# A nanobody against ribosomal protein L7/L12

The target is Allokutzneria ribosomal protein L7/L12, or one domain of it: MKIVPEGCDEFDVILLDAPGPRTPTLRIIREVTGWSIAEAREKIDNTPVLLLEATRKWRADQLKRRLADVGAKAEVRASE

The starting nanobody is: QVQLQESGGGLVQAGGSLKLSCTASGLNFIIKEMGWFRQIARKKREFVASIRVRRPIINYLDSVKGRFIISRDDAKNTLYLQMNSLKPEDTAVYYCAALVYQLSGGEISKTEYWGQGTQVTVSS

Here is the predicted structure of the unmutated complex.
Amino acid sequence: MKIVPEGCDEFDVILLDAPGPRTPTLRIIREVTGWSIAEAREKIDNTPVLLLEATRKWRADQLKRRLADVGAKAEVRASE
Amino acid sequence: QVQLQESGGGLVQAGGSLKLSCTASGLNFIIKEMGWFRQIARKKREFVASIRVRRPIINYLDSVKGRFIISRDDAKNTLYLQMNSLKPEDTAVYYCAALVYQLSGGEISKTEYWGQGTQVTVSS
Repeated sequence: MKIVPEGCDEFDVILLDAPGPRTPTLRIIREVTGWSIAEAREKIDNTPVLLLEATRKWRADQLKRRLADVGAKAEVRASE
Repeated sequence: QVQLQESGGGLVQAGGSLKLSCTASGLNFIIKEMGWFRQIARKKREFVASIRVRRPIINYLDSVKGRFIISRDDAKNTLYLQMNSLKPEDTAVYYCAALVYQLSGGEISKTEYWGQGTQVTVSS
């Protein structure tokens, strides 16, 4: 029998908008995605962007908070 | 709305190859996952292959492993299915499907889209 851990759902993080200064947003995004600066810049100009897929809730919530702190809007959604 | 356009189907002899393509177009969307399904006559539509875009995980139907190769060109928003060593039992209508996040009016929603299908016929 396979036991599903309690509260262990997977989550996606979607960037909806990044209207503030770009440098801090790019730094955060590149850290979590590994994208080049050119790719990251293009992505934030073409929202929505799927930043993380099927990650733990605590990591998704942390990314959303970090982005909000620099003026970017993201949403966390269940992967399934 | 998002539209999926398949191409590359046709008639081929057993042992032959075909490459299917599926291009996604539309506004304010990002693809989470794409895949191929097939409808064999008088049977339920069955999963063939899929690829998750951001966290790349590839899955195949057991009976096509080693013969079919799914791939994607992110810049073109295009999904491919290279079908090798084709068998008569691969004869089906092949459908492209995509699961996307779509932004509308400041809201994000998860929506599933399907293509119209492309016929693949493998003769003995």

The site is mostly β-strand, where the target's hydrophobic Ile14, Leu16 and Leu50 and loop residue Pro48 are bordered by its charged Asp12, Glu53, Glu75 and Arg77. All three nanobody CDRs reach it. Numbering is sequential along each chain, with no antibody scheme. Structures and binding outcomes alike are computed, and none has been measured.

## p.Ile30Phe + p.Lys32Tyr + p.Ile108His

In the nanobody's CDR1, Ile30 rests on target Pro48 and Leu50, and Lys32 forms salt bridges with target Asp12 and Glu53. In CDR3, Ile108 covers target Ile14, Leu16, Pro48, Glu75 and Arg77. The variant is predicted to diminish binding sharply and has no reliable pose. Lost charge or ill-fitting rings could be responsible.

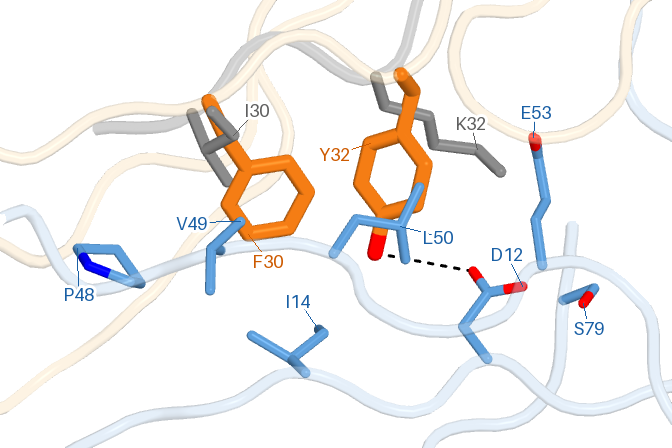
p.Lys32Tyr and p.Ile30Phe near target Asp12, Pro48, Leu50 and Glu53, with old side chains gray, new ones orange and target residues blue. Throughout, dashed lines are the polar contacts of just the one model drawn; the text follows the consensus of the predictions, so the two can differ.

## p.Arg54Leu + p.Ile108Leu

CDR2's Arg54 lies across target Trp35 and Leu50 through Glu53, hydrogen-bonding to the backbone, while Ile108 sits on the patch around target Ile14. This pair is predicted to boost binding and becomes the current lead. Binder Leu54 meets target Leu50, Leu51 and Leu52, and Leu108 adds a backbone hydrogen bond to target Arg77, although Arg55 loses its bonds to target Glu53 and Ala54. Leucine plausibly suits that greasy strand better than a charge does, but either change could supply the gain.

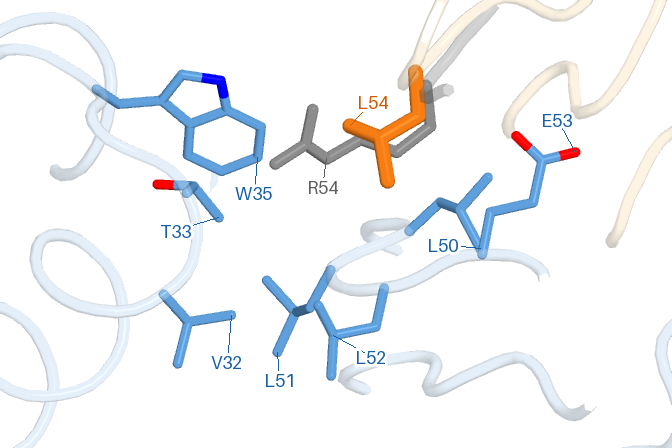
p.Arg54Leu beside target Trp35 and Leu50 through Glu53.

## p.Asn28Gly + p.Ile57Thr

CDR1's Asn28 grazes target Thr47 and Pro48; CDR2's Ile57 makes no lasting contact. Together the changes are predicted to diminish binding. Binder Gly28 brushes target Pro48, Thr57 stays clear, and Arg55 regains contact with target Glu53, none of which explains the loss.

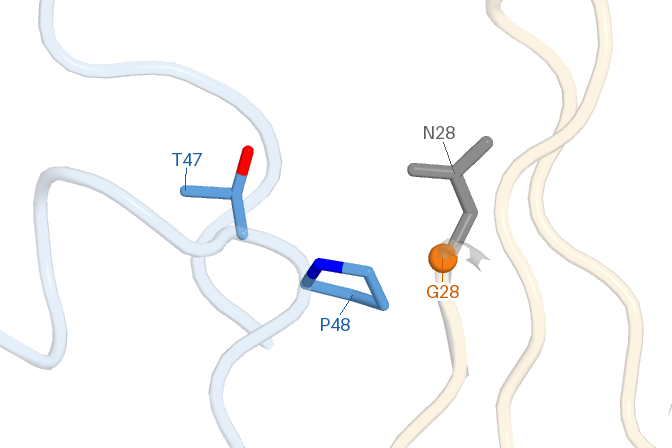
p.Asn28Gly near target Thr47 and Pro48.

## p.Ile30Val

Binder Ile30 leans on target Pro48 and Leu50. Removing one carbon is predicted to boost binding, making this variant the current lead. Val30 keeps those partners and adds target Val49, so the shorter side chain probably lets CDR1 settle closer.

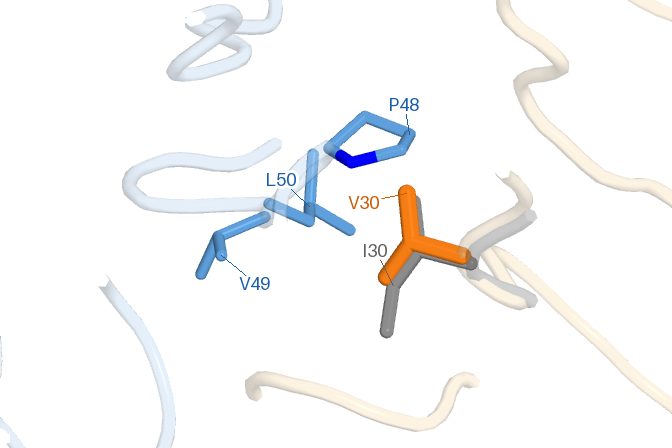
p.Ile30Val against target Pro48, Val49 and Leu50.

## p.Asn28Gly + p.Arg55Leu + p.Pro56Gly

Binder Asn28 skims target Thr47 and Pro48, Arg55 now lies near the like charge of target Arg59, and Pro56 has no stable partner. The trio is predicted to boost binding, and all three changes enter the current lead. Binder Leu55 and Lys32 both pack against target Glu53, while the glycines make little or no contact. Relief of repulsion is a reasonable explanation, though altered loop flexibility may contribute.

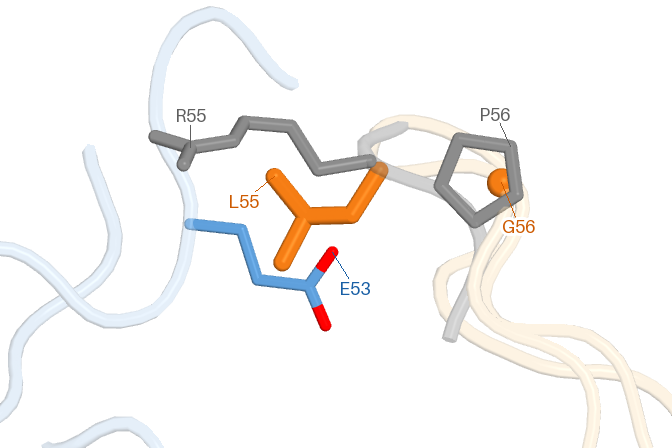
p.Arg55Leu and p.Pro56Gly with target Glu53.

## p.Gly28Val + p.Lys32His

Binder Gly28 only brushes target Pro48, whereas Lys32 pairs with target Asp12 and Glu53 and hydrogen-bonds to Ser79. The changes are predicted to diminish binding severely, and no dependable pose emerges. Histidine, shorter and mostly neutral, probably cannot bridge the acids, although valine may also strain the loop.

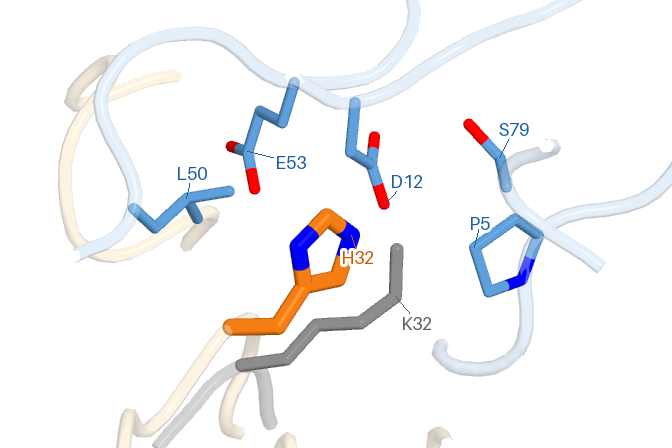
p.Lys32His among target Asp12, Leu50, Glu53 and Ser79.

## p.Gly28Ser

Binder Gly28 sits at the rim, by target Pro48. Serine is predicted to leave binding essentially unchanged, so glycine stays. Ser28 merely grazes target Thr47 and Pro48, suggesting room for a small residue but little to gain.

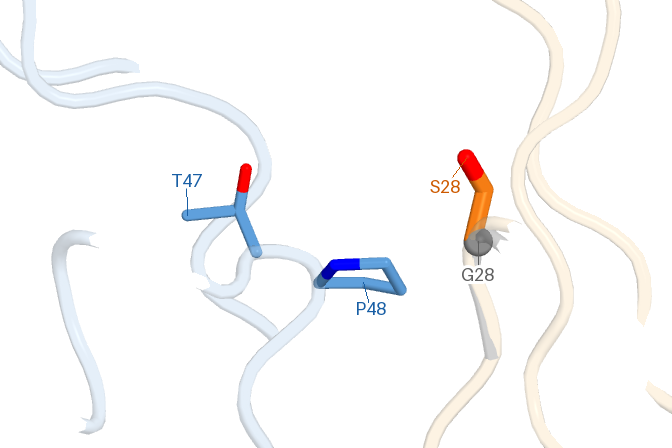
p.Gly28Ser near target Thr47 and Pro48.

## p.Lys32Leu + p.Gly105Asn + p.Glu107Ile

Binder Lys32 ties together target Asp12, Glu53 and Ser79, while CDR3's Gly105 and Glu107 have no steady partners. This combination is predicted to diminish binding. Leu32 hardly reaches the target's acids, the new CDR3 residues remain uninvolved, and binder Lys110 loses its bond to target Glu80. The missing salt bridges are the likeliest cause.

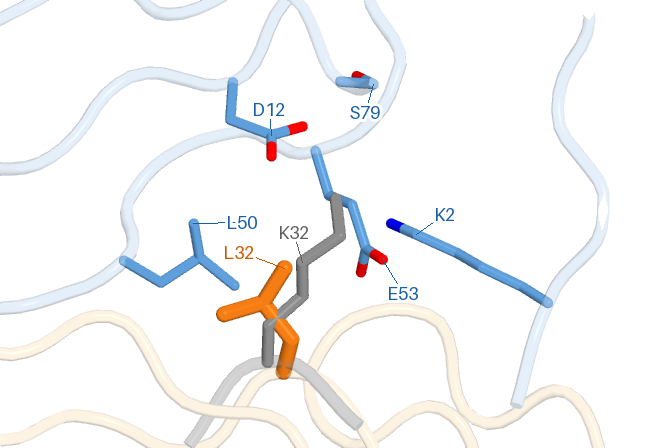
p.Lys32Leu with target Asp12, Leu50, Glu53 and Ser79.

## p.Arg52Lys + p.Leu54Tyr

In CDR2, Arg52 forms a salt bridge with target Glu53, and Leu54 rests on target Leu50 and Leu52. The prediction is diminished binding. Lys52 loses contact; Tyr54 spreads along target Leu50 through Glu53 and bonds to the Leu51 backbone. Meanwhile binder Val30 and Lys32 come off target Leu50, so the ring may gain its contacts at CDR1's expense.

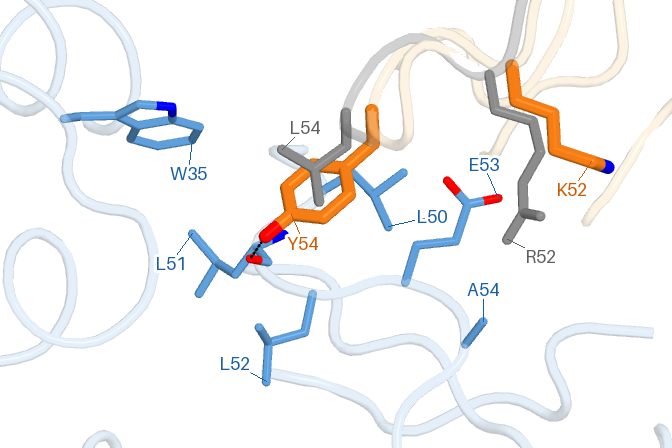
p.Leu54Tyr and p.Arg52Lys along target Leu50 through Ala54.

## p.Leu55Val + p.Lys110Ala

Binder Leu55 lies against target Glu53, and CDR3's Lys110 hydrogen-bonds to the backbone of target Ala78, Ser79 and Glu80. Shortening both is predicted to diminish binding greatly. Neither replacement holds a contact and the pose shifts, parting binder Val30, Lys32 and Leu108 from target Val49, Glu53 and Arg77, respectively. Lys110 may anchor the target's C-terminus, though its role is not isolated.

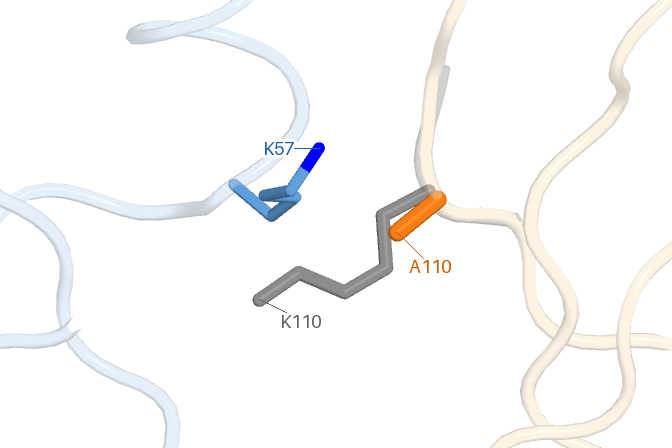
p.Lys110Ala with target Lys57, the old binder laid onto the new pose.

## p.Leu103Met + p.Leu108Gln

In CDR3, Leu103 touches target Leu16 and Pro48, and Leu108 covers target Ile14, Leu16, Glu75 and Arg77. A large drop in binding is predicted, with no trustworthy pose. A polar amide over hydrophobic side chains seems the likelier problem, but methionine cannot be cleared.

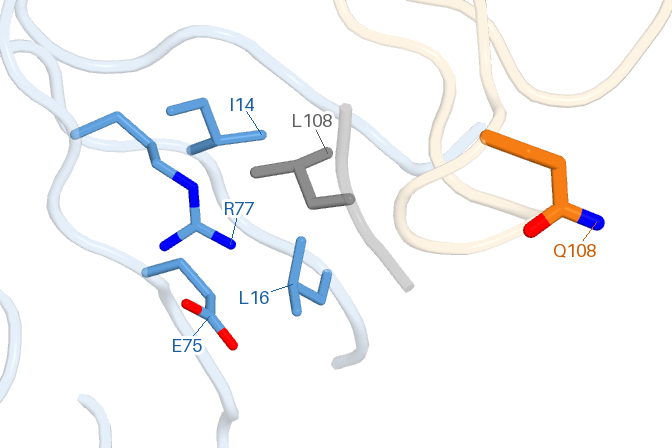
p.Leu108Gln laid onto the earlier pose, with target Ile14, Leu16, Glu75 and Arg77.

## p.Ile31Pro + p.Leu54Arg + p.Leu108Val

Binder Ile31 grazes target Leu50, Leu54 packs against target Leu50 and Leu52, and Leu108 covers the patch around target Ile14. These changes are predicted to diminish binding steeply, leaving the pose uncertain. The starting design docks with Arg54, which suggests that proline distorting CDR1, or valine's shorter reach, adds to the damage.

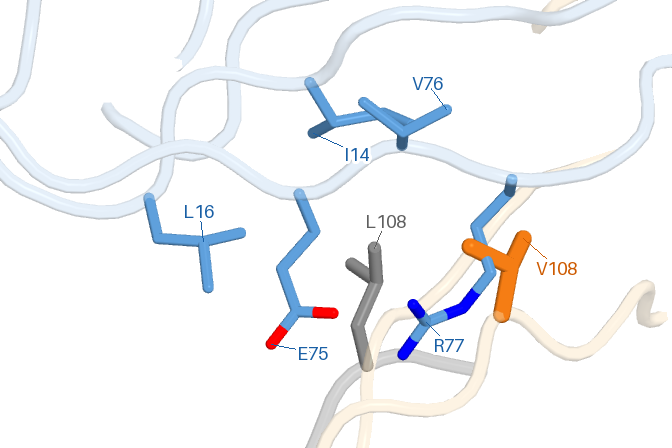
p.Leu108Val laid onto the earlier pose, with target Ile14, Leu16 and Glu75 through Arg77.

## p.Arg52Lys

Binder Arg52 pairs with target Glu53. Lysine alone is predicted to make little difference to binding, and the current lead keeps arginine. Lys52 scarcely touches that glutamate, so this salt bridge appears dispensable. By inference, Tyr54 accounts for most of the loss in the earlier pairing.

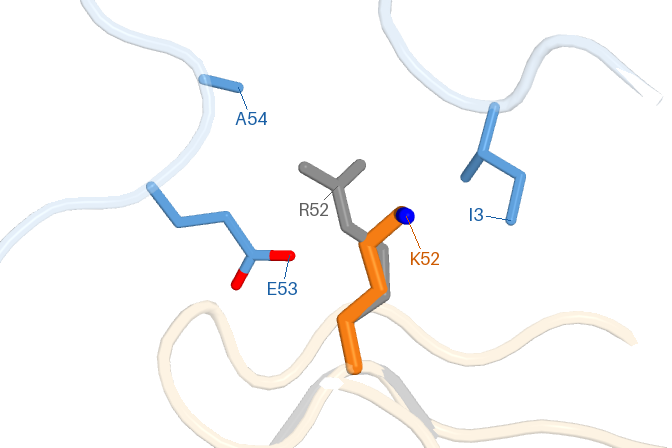
p.Arg52Lys near target Glu53 and Ala54.

## p.Tyr101Gln

CDR3's Tyr101 hydrogen-bonds to target Asp12 and packs against Ile14, Leu50 and Arg77. This single change is predicted to diminish binding drastically, and no convincing pose remains. Glutamine can form hydrogen bonds, but probably cannot replace a broad ring that spans the central strands and positions a hydroxyl at the acid.

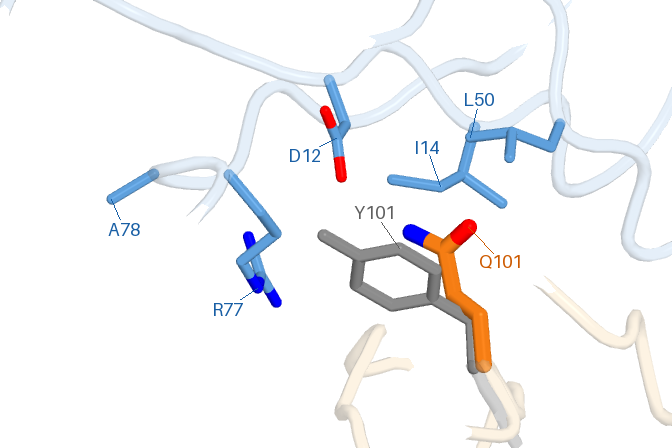
p.Tyr101Gln laid onto the earlier pose, with target Asp12, Ile14, Leu50 and Arg77.

## p.Val30Ala + p.Leu54Ile + p.Leu103Ala

Binder Val30 covers target Pro48 through Leu50, Leu54 meets target Leu50 and Leu52, and Leu103 meets target Leu16 and Pro48. The variant is predicted to diminish binding markedly. Ala30 retains only target Val49, Ile54 trades target Leu52 for Glu53, and Ala103 just skims target Pro48. Thinner hydrophobic packing across all three loops is the probable reason.

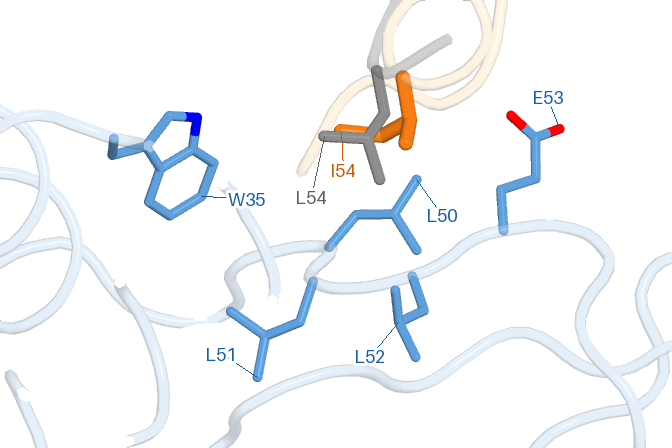
p.Leu54Ile beside target Trp35 and Leu50 through Glu53.

## p.Val30Ile + p.Arg52Thr + p.Leu54Ile

Binder Val30 sits on target Pro48 through Leu50, Arg52 pairs with target Glu53, and Leu54 lies on target Leu50 and Leu52. Binding is predicted to fall substantially, and the pose is unresolved. Ile30 undoes an earlier gain, and the new β-branched residues may fit CDR2 poorly, but their shares cannot be separated.

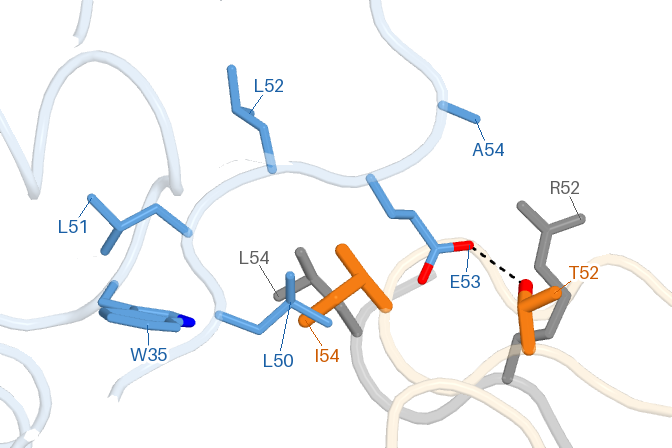
p.Leu54Ile and p.Arg52Thr near target Trp35 and Leu50 through Ala54.

## p.Val30Trp

Binder Val30 nestles against target Pro48, Val49 and Leu50. Tryptophan is predicted to diminish binding heavily, with no credible pose. The indole is probably too large for a spot where even isoleucine fares worse than valine.

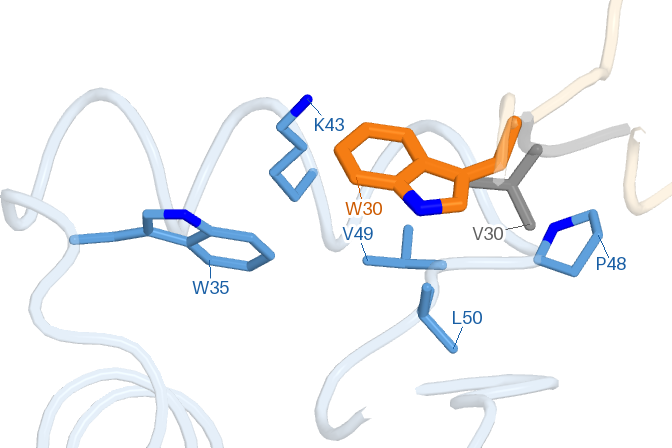
p.Val30Trp with target Trp35, Lys43 and Pro48 through Leu50.

## p.Gly28Gln + p.Leu108Glu + p.Lys110His

Binder Gly28 borders target Pro48, Leu108 lies on target Ile14, Leu16, Glu75 and Arg77, and Lys110 holds the target's C-terminal backbone. The set is predicted to diminish binding profoundly and yields no reliable pose. Glu108 would put charge on hydrophobic surface near target Glu75, and histidine lacks lysine's reach; either could explain the result.

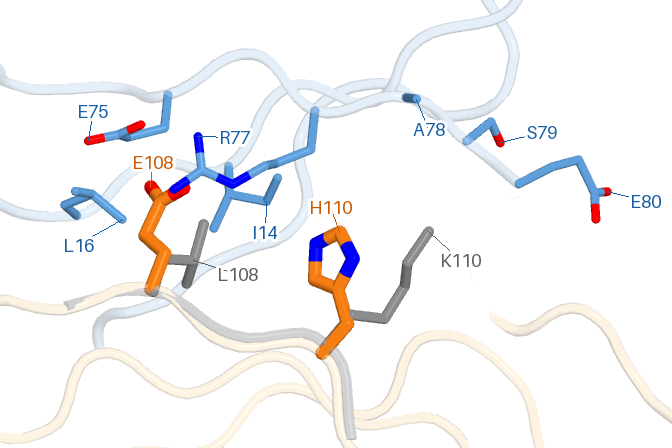
p.Lys110His and p.Leu108Glu laid onto the earlier pose, with target Ile14, Leu16, Glu75 and Arg77 through Glu80.

## p.Phe29Val + p.Ile31Val

CDR1's Phe29 and Ile31 lightly touch target Pro48 and Leu50, respectively. Two valines are predicted to diminish binding. Val29 still brushes target Pro48, while Val31 loses contact. Such small differences explain little; the larger residues may instead support the loop's shape.

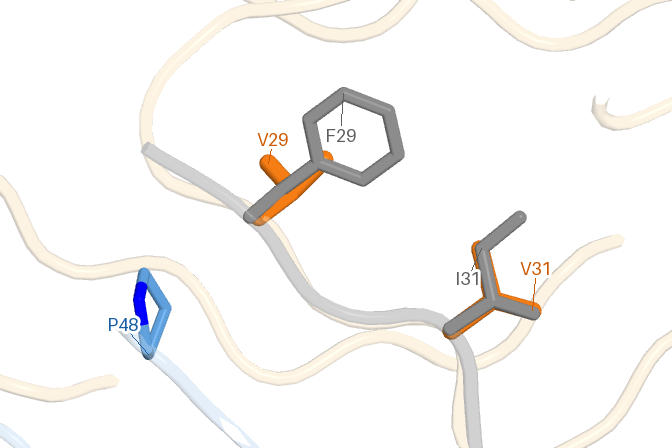
p.Phe29Val and p.Ile31Val near target Pro48.

## The resulting design

The best design overall carries p.Asn28Gly + p.Ile30Val + p.Arg54Leu + p.Arg55Leu + p.Pro56Gly + p.Ile108Leu: QVQLQESGGGLVQAGGSLKLSCTASGLGFVIKEMGWFRQIARKKREFVASIRVLLGIINYLDSVKGRFIISRDDAKNTLYLQMNSLKPEDTAVYYCAALVYQLSGGELSKTEYWGQGTQVTVSS

It is predicted to bind far better than the starting nanobody. Its confidently modelled interface also includes a salt bridge from framework Asp74 to target Lys43.

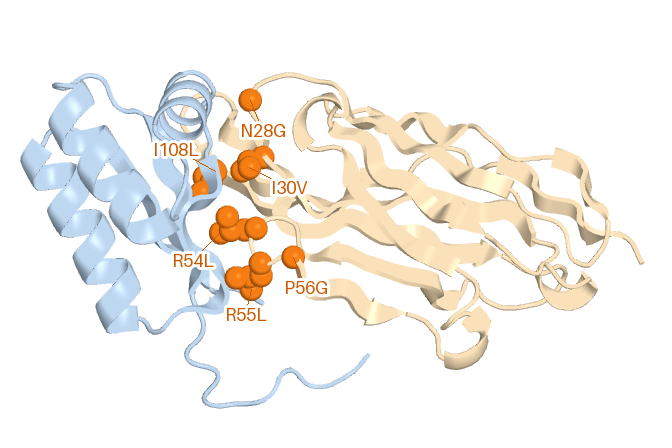
The final complex, with the target pale blue, the binder pale orange and side chains that differ from the start as orange spheres.

## What this target wants

The predictions favor a close-fitting hydrophobic center. Single changes give the clearest evidence, supporting binder Tyr101 between target Asp12, Ile14, Leu50 and Arg77, and compact Val30 against target Pro48 through Leu50. Combined changes support leucines at binder positions 54, over target Leu50 and Leu52; 55, beside target Glu53; and 103 and 108, over the target's Ile14, Leu16 and Pro48 patch.

At the edges they favor long, positive side chains: binder Lys32 for target Asp12 and Glu53, and Lys110 for the target's C-terminal backbone. Binder position 52 accepts arginine or lysine, and position 28 glycine or serine.

The predictions argue against bulky rings at binder positions 30 and 54 and against losing the ring at 101. With less certainty, since these changes come in groups, they also disfavor polar residues at 108, neutral ones at 32 and 110, a positive charge near target Arg59, and trimming the hydrophobic contacts down to alanine.